# Redesigning a minibinder against a VanW family protein

Target, a VanW family protein from Brevibacillus: MPAYDRHELIQKLGVDEEQVLGIYYTSMEGSTDNRKHNIVKAMRKINGEKIKPGEIFSYNEEVGNSNLAEDNWKEAHVIVNGQLTAGYGGGICQVSSTLFNAVQEAKLPIVERHTHSKTVGYVPVGQDATVAYGLLDFRFSNPFDHTLTIKAKVFDDTNVVIAILKK

Starting binder: QDYEEARRFYLRSRRYFGSRELTRKFFAFLAYPREGADEARRRFLRDEAGGDPELARRIRAFFAARDRLRARLIAR

Predicted starting complex, target first:
């Protein structure tokens, strides 16, 4: 697992380092075009979201139902019982897992988080946050008296970067 | 498995309700309300069943099926 310079990630995001409470990145290198599409779509949906004091963020509320082809989600491979299989919205759990690790670095209270029963390739074992619309969510709260902002951007068509900002 | 079970659950619900519109409303409801869940479910049932006892029974059965699947996925 490569070591990544926190300062470099902050510079890529173009944000003030003193505003960053947590930051994490994962790679979608080698992903199909459909999977990258779904990742970019989920990233766009959470980017810029504000979590007011005492508010609970819900990943499924913000990203929506990725099982819907009519909402421009693409069929992409997911892992089922250790087997690679096709499913709409493949890739959204990589985004929720990246967000979870940024939230965990920010030391924010976790309201709901679930792990995969099988290993995933984009985060270390035990560092995933599995979601399934209407069934399993990833939720965290803002315990502070100031607003938090999610910054989510993809760089170089591979680097999925999420930061939690104090503003 | 979690993705495929979630997808199969969604597709099964479309068949069960017989309506794409009702299925979308149901899943949007599941994604949104967090407080007062029992009261919120009773209101959803009242609003969407519209006094139709067979549809009300189907919505209640679907809530029960969703809860059972969720519990099984969490227990893994």
């Amino acid at each position: 697992m490569p070591a990544y310079d926190r300062h470099e990630l902050i510079q890529k995001l173009g944000v003030d380092e003193e505003q960053v409470l947590g930051i994490y990145y994962t790679s979608m290198e080698g992903s199909t075009d459909n999977r990258k599409h779904n990742i970019v779509k989920a990233m766009r949906k959470i980017n810029g979201e504000k979590i007011k004091p005492g508010e609970i963020f819900s990943y499924n509320e913000e990203v929506g139902n990725s099982n819907l082809a009519e909402d421009n989600w693409k069929e992409a491979h997911v892992i089922v019982n250790g087997q690679l299989t096709a499913g709409y919205g493949g890739g959204i759990c990589q985004v929720s897992s990246t967000l979870f690790n940024a939230v965990q670095e920010a030391k924010l209270p976790i309201v709901e988080r679930h792990t995969h029963s099988k290993t995933v390739g984009y985060v270390p074992v035990g560092q995933d946050a599995t979601v399934a619309y209407g069934l399993l969510d990833f939720r965290f709260s803002n315990p502070f008296d100031h607003t938090l902002t999610i910054k989510a951007k993809v760089f170089d068509d591979t680097n999925v970067v999420i930061a939690i900002l104090k503003k | 498995q979690d993705y495929e079970e979630a997808r199969r659950f969604y597709l099964r619900s479309r068949r069960y309700f017989g309506s794409r519109e009702l299925t979308r409303k149901f899943f949007a409801f599941l994604a949104y309300p967090r407080e007062g869940a029992d009261e919120a479910r009773r209101r959803f049932l009242r609003d969407e069943a519209g006094g139709d006892p067979e549809l009300a029974r189907r919505i209640r059965a679907f809530f029960a099926a969703r809860d059972r699947l969720r519990a099984r996925l969490i227990a893994r």

All structures and outcomes described here were computed, and none was measured experimentally.

## Trial 1

Y3→Q, in binder helix 1, was predicted to be beneficial and gave the first working design. The starting binder could not be placed reliably, whereas this one settled with Q3 grazing target S66, N67, I92, C93, V131 and A132. Slim, flexible glutamine may fit where a tyrosine ring could not.

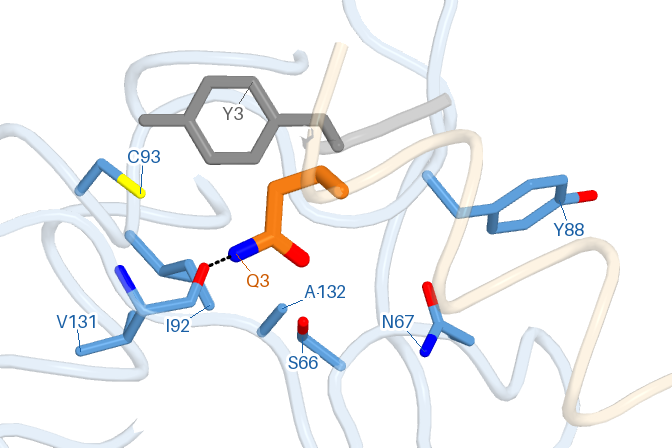
Y3→Q, with the old side chain gray, the new one orange, and target residues including I92, C93 and V131 blue. The close-ups each come from a single predicted structure, whose polar contacts are dashed; the description keeps to bonds found in a majority of the models.

## Trial 2

With A31→V in helix 2, the modelled interface improved, and the swap was kept. Alanine had rested against target N60 and Y133, with a backbone hydrogen bond to S58. Valine lost that bond but extended the packing to target E61, suggesting that a larger nonpolar group filled this spot better.

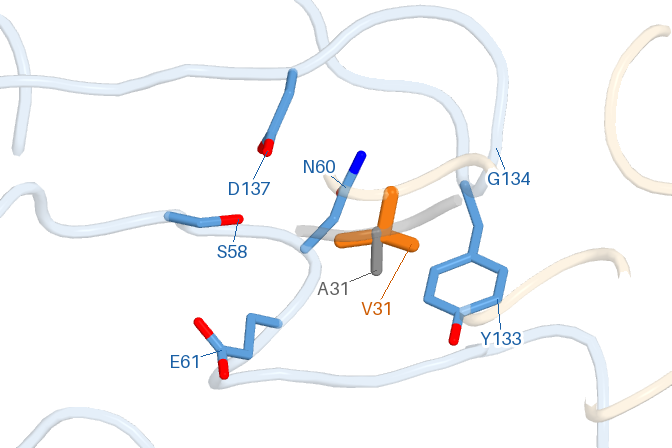
A31→V beside target S58, N60, E61 and Y133.

## Trial 3

F27→L/L30→P was predicted to bind worse and was dropped. In helix 2, F27 had lain against target Y133 and G134, and L30 against G134; the variant had no dependable placement. Proline probably disrupted the helix, though the lost aromatic ring may also have mattered.

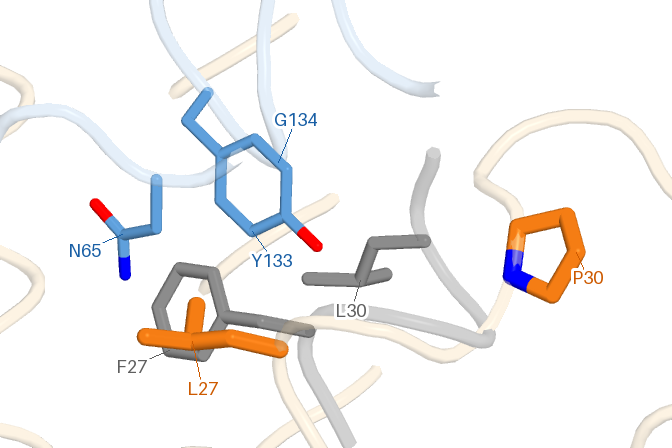
F27→L/L30→P near target N65, Y133 and G134.

## Trial 4

D2→A/Y32→S was computed to be favorable and entered the working design. Binder D2 had hydrogen-bonded to target T130, and binder Y32 had leaned on target E61; their smaller replacements only brushed the surface. Binder A6 gained packing on target L135 as binder F9 lost it, and binder F27 left target G134. These contacts did not readily explain the gain.

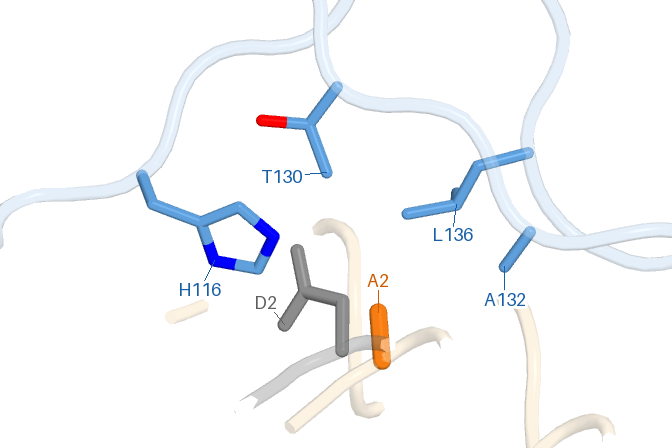
D2→A with target H116, T130, A132 and L136.

## Trial 5

The modelled interface deteriorated sharply with L30→E/L73→Y, and neither swap was kept. Binder L30 had covered target G134, while L73 in helix 4 had met target L135 and L136. No reliable arrangement remained. A charge or a bulky ring could each have been a poor match for this nonpolar loop.

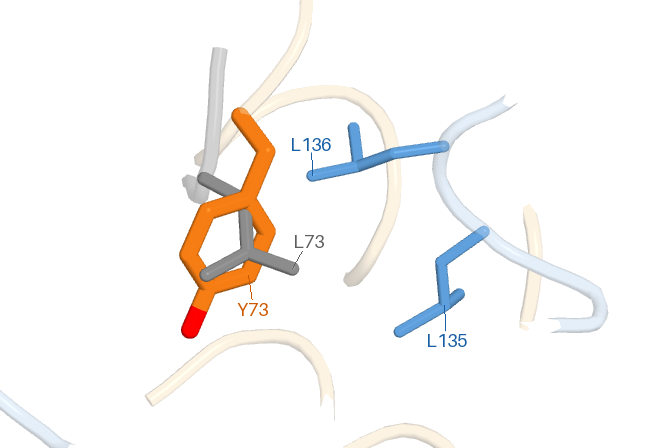
L73→Y beside target L135 and L136.

## Trial 6

Q1→N/F27→H was predicted to bind better and became the working design. Position 1 made no lasting contact in either form, and histidine lay against target Y133 as phenylalanine had. Binder R24 gained salt bridges to target E70 and D71, a plausible source of the improvement that could not be assigned to either swap.

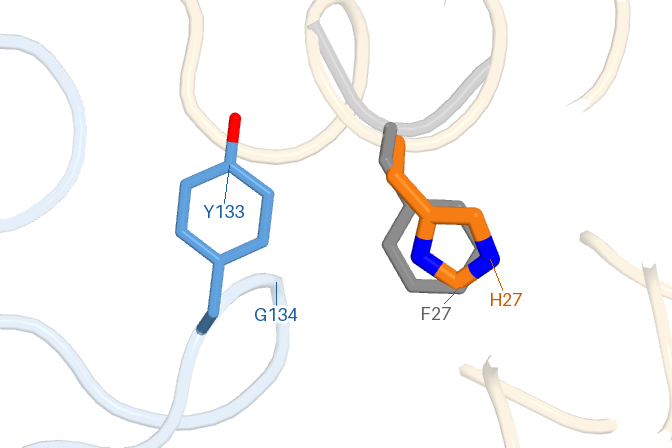
F27→H next to target Y133 and G134.

## Trial 7

H27→F/F62→L was predicted to be neutral, so the working design stood. Either ring at 27 met target Y133, and neither residue at 62 engaged the target steadily. Binder Y10 picked up packing on target N65, while binder R66 lost packing on target L135. Position 27 seemed to accept both rings.

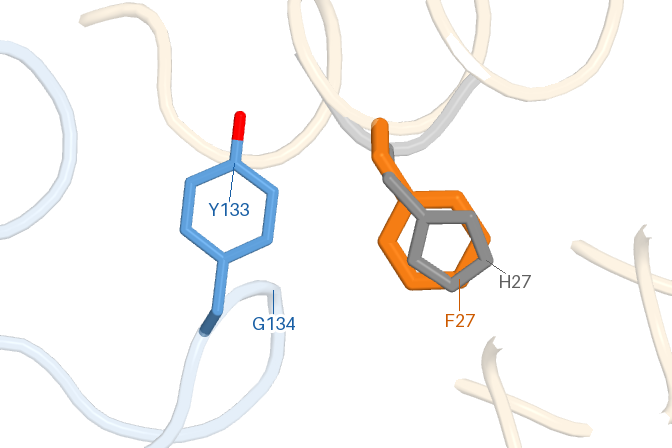
H27→F next to target Y133 and G134.

## Trial 8

Q3→R/R70→Y was computed to be strongly unfavorable and was discarded. Position 3 traded packing on target C93 for I92, A132 and a hydrogen bond to the Y88 backbone. Binder R70 had formed a salt bridge with target E112 and a hydrogen bond to the L135 backbone; tyrosine merely rested on target H114 and L136, which lost contact with binder I74 and L73, respectively. Removing the charged anchor was a likely cost, though not an isolated one.

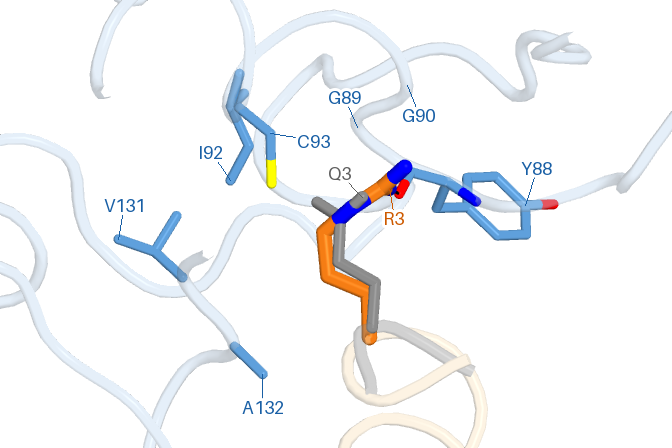
Q3→R among target Y88, I92, C93 and A132.

## Trial 9

The swaps P33→M/D38→E were predicted to be beneficial and were carried forward. The binder's loop proline had skimmed target E61 and R139, but methionine made no persistent contact, nor did either acid at 38 in helix 3. The contacts left this gain unexplained.

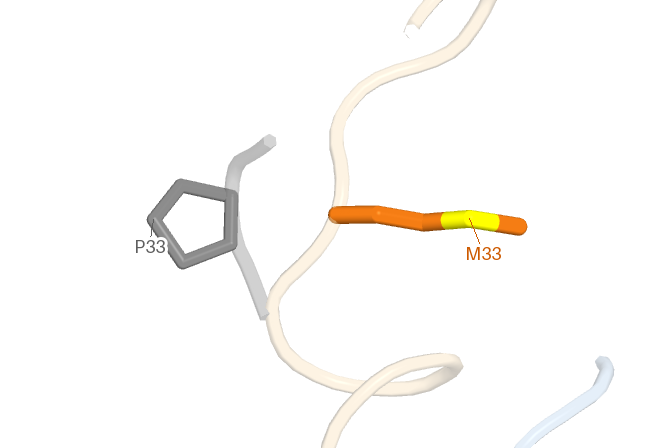
P33→M, with the old binder laid onto the new pose and no target residue near enough to draw.

## Trial 10

H27→N was predicted to bind worse, and histidine stayed. The ring had sat against target Y133, which asparagine hardly reached. Since phenylalanine had also served here, a broad aromatic face appeared to be the useful feature.

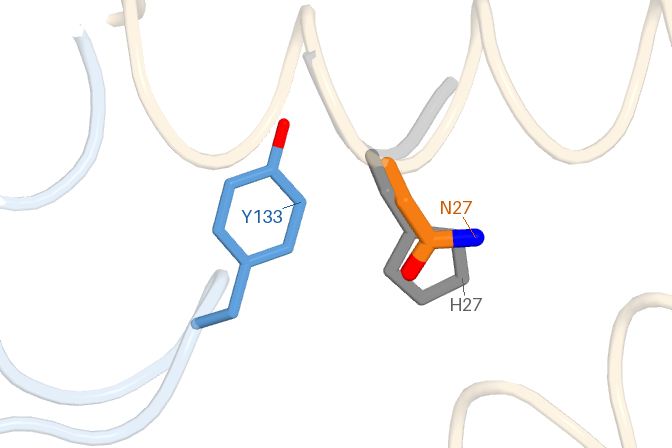
H27→N beside target Y133.

## Trial 11

A6→V/L69→K was predicted to be highly deleterious and was set aside. Binder A6 had nestled against target A132, and binder L69 against target L135; the variant could not be docked with confidence. Branched valine may have crowded the first site, or lysine's charge may have spoiled the second.

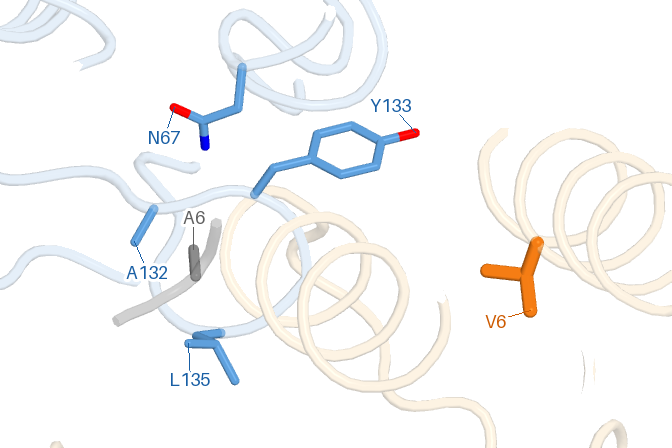
A6→V laid onto the earlier design's pose, near target N67, A132 and L135.

## Trial 12

With A2→V/R7→M the modelled interface deteriorated, leaving the working design unchanged. Valine pressed on target T130 and L136, which alanine had only grazed, and methionine retained arginine's packing on target N67 and Y88. However, binder Q3 and A6 came off target C93 and A132, respectively, perhaps because helix 1 shifted.

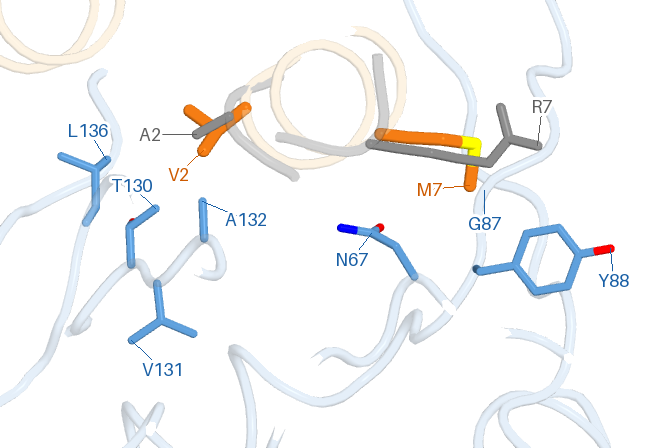
A2→V/R7→M with target N67, Y88, T130 and L136.

## Trial 13

On its own, A6→L was computed to be very unfavorable and was rejected. Leucine kept alanine's contact with target A132 and added N67 and L135, while binder Y10 gained contacts with target N67 and Y133. Yet binder Q3 left target C93, binder R7 left target N67, and binder R20 lost its salt bridge to target E70. Extra bulk apparently displaced the binder, consistent with the earlier valine variant.

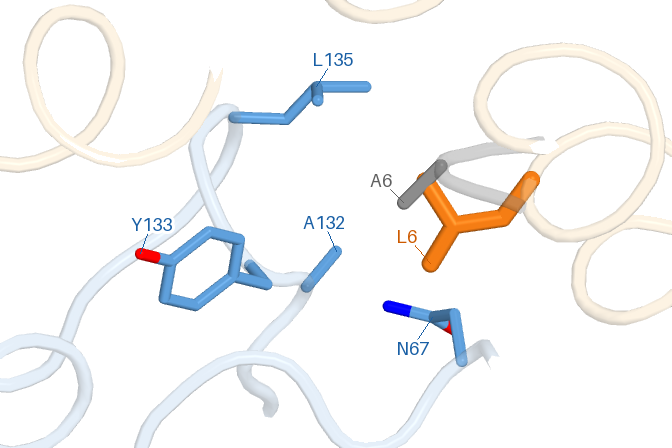
A6→L among target N67, A132, Y133 and L135.

## Trial 14

L30→Y/L69→P was predicted to bind far worse and was not adopted. The leucines had covered target G134 and L135, and without them no trustworthy pose emerged. Proline could have distorted helix 4, and tyrosine may have been too large against the target's glycine.

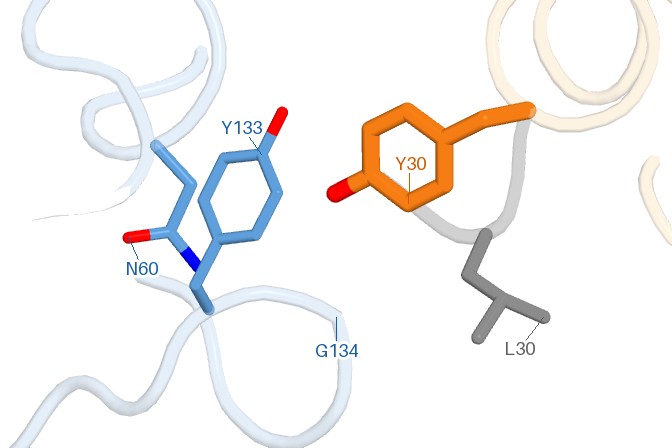
L30→Y laid onto the earlier design's pose, near target N60, Y133 and G134.

## Trial 15

After R66→Q in helix 4, the modelled interface deteriorated markedly, so arginine remained. Both residues hydrogen-bonded to the target G134 backbone. Elsewhere, binder R70 gained packing on target L135, and binder R24 lost its salt bridge to target E70. Arginine's reach or charge may have mattered, but the local contacts did not explain so large a drop.

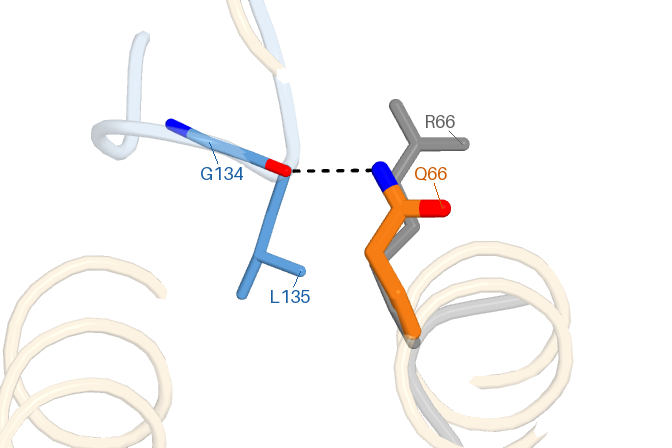
R66→Q beside target G134 and L135.

## Trial 16

R7→V/Y10→S, in helix 1, was predicted to be severely deleterious and was dropped. Position 7 kept target N67 but lost Y88, position 10 still met target L68, and binder R24 lost its salt bridge to target D71. The shorter side chains probably covered these target loops less well, though their effects were not separated.

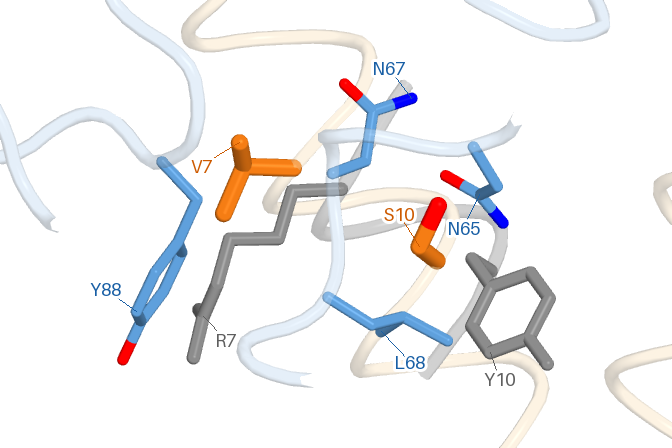
R7→V/Y10→S with target N67, L68 and Y88.

## The best design and what the target favors

The best design came from trial 9 and carried Q1→N/D2→A/Y3→Q/F27→H/A31→V/Y32→S/P33→M/D38→E. It was predicted to bind far better than the start, with a confidently modelled interface.

Final binder: NAQEEARRFYLRSRRYFGSRELTRKFHAFLVSMREGAEEARRRFLRDEAGGDPELARRIRAFFAARDRLRARLIAR

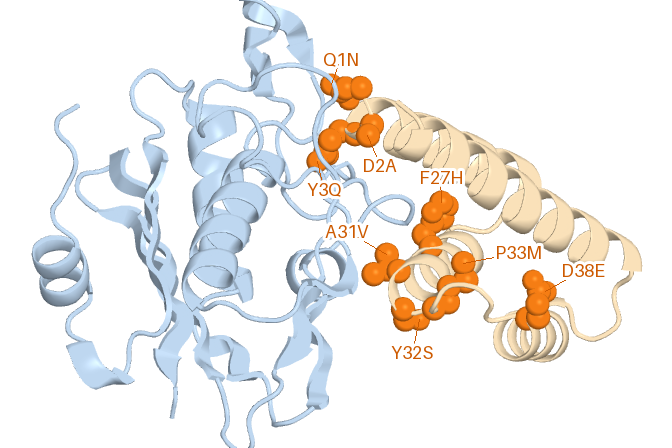
The final complex, with the target pale blue, the binder pale orange and side chains changed from the start as orange spheres.

The predictions favored close packing around the target's Y133–L136 loop: an aromatic ring at binder position 27, valine at 31, and aliphatic side chains at 30, 69, 73 and 74, although those last positions were never tested singly. Arginines at binder 66 and 70 hydrogen-bonded to that loop's backbone, with R70 also pairing with target E112.

In helix 1, they favored glutamine at 3, against target C93 and the V131 backbone, a small alanine at 6 facing target A132, and probably large side chains at 7 and 10. Positive charge from binder R14, R20 and R24 complemented the target's acidic E70–D71 patch.

The predictions argued against bulk at binder position 6, loss of the ring at 27 and glutamine at 66. Less certainly, because the swaps came paired, they also disfavored replacing R70, putting proline in the contacting helices, and exchanging the interface leucines for charged residues or tyrosine.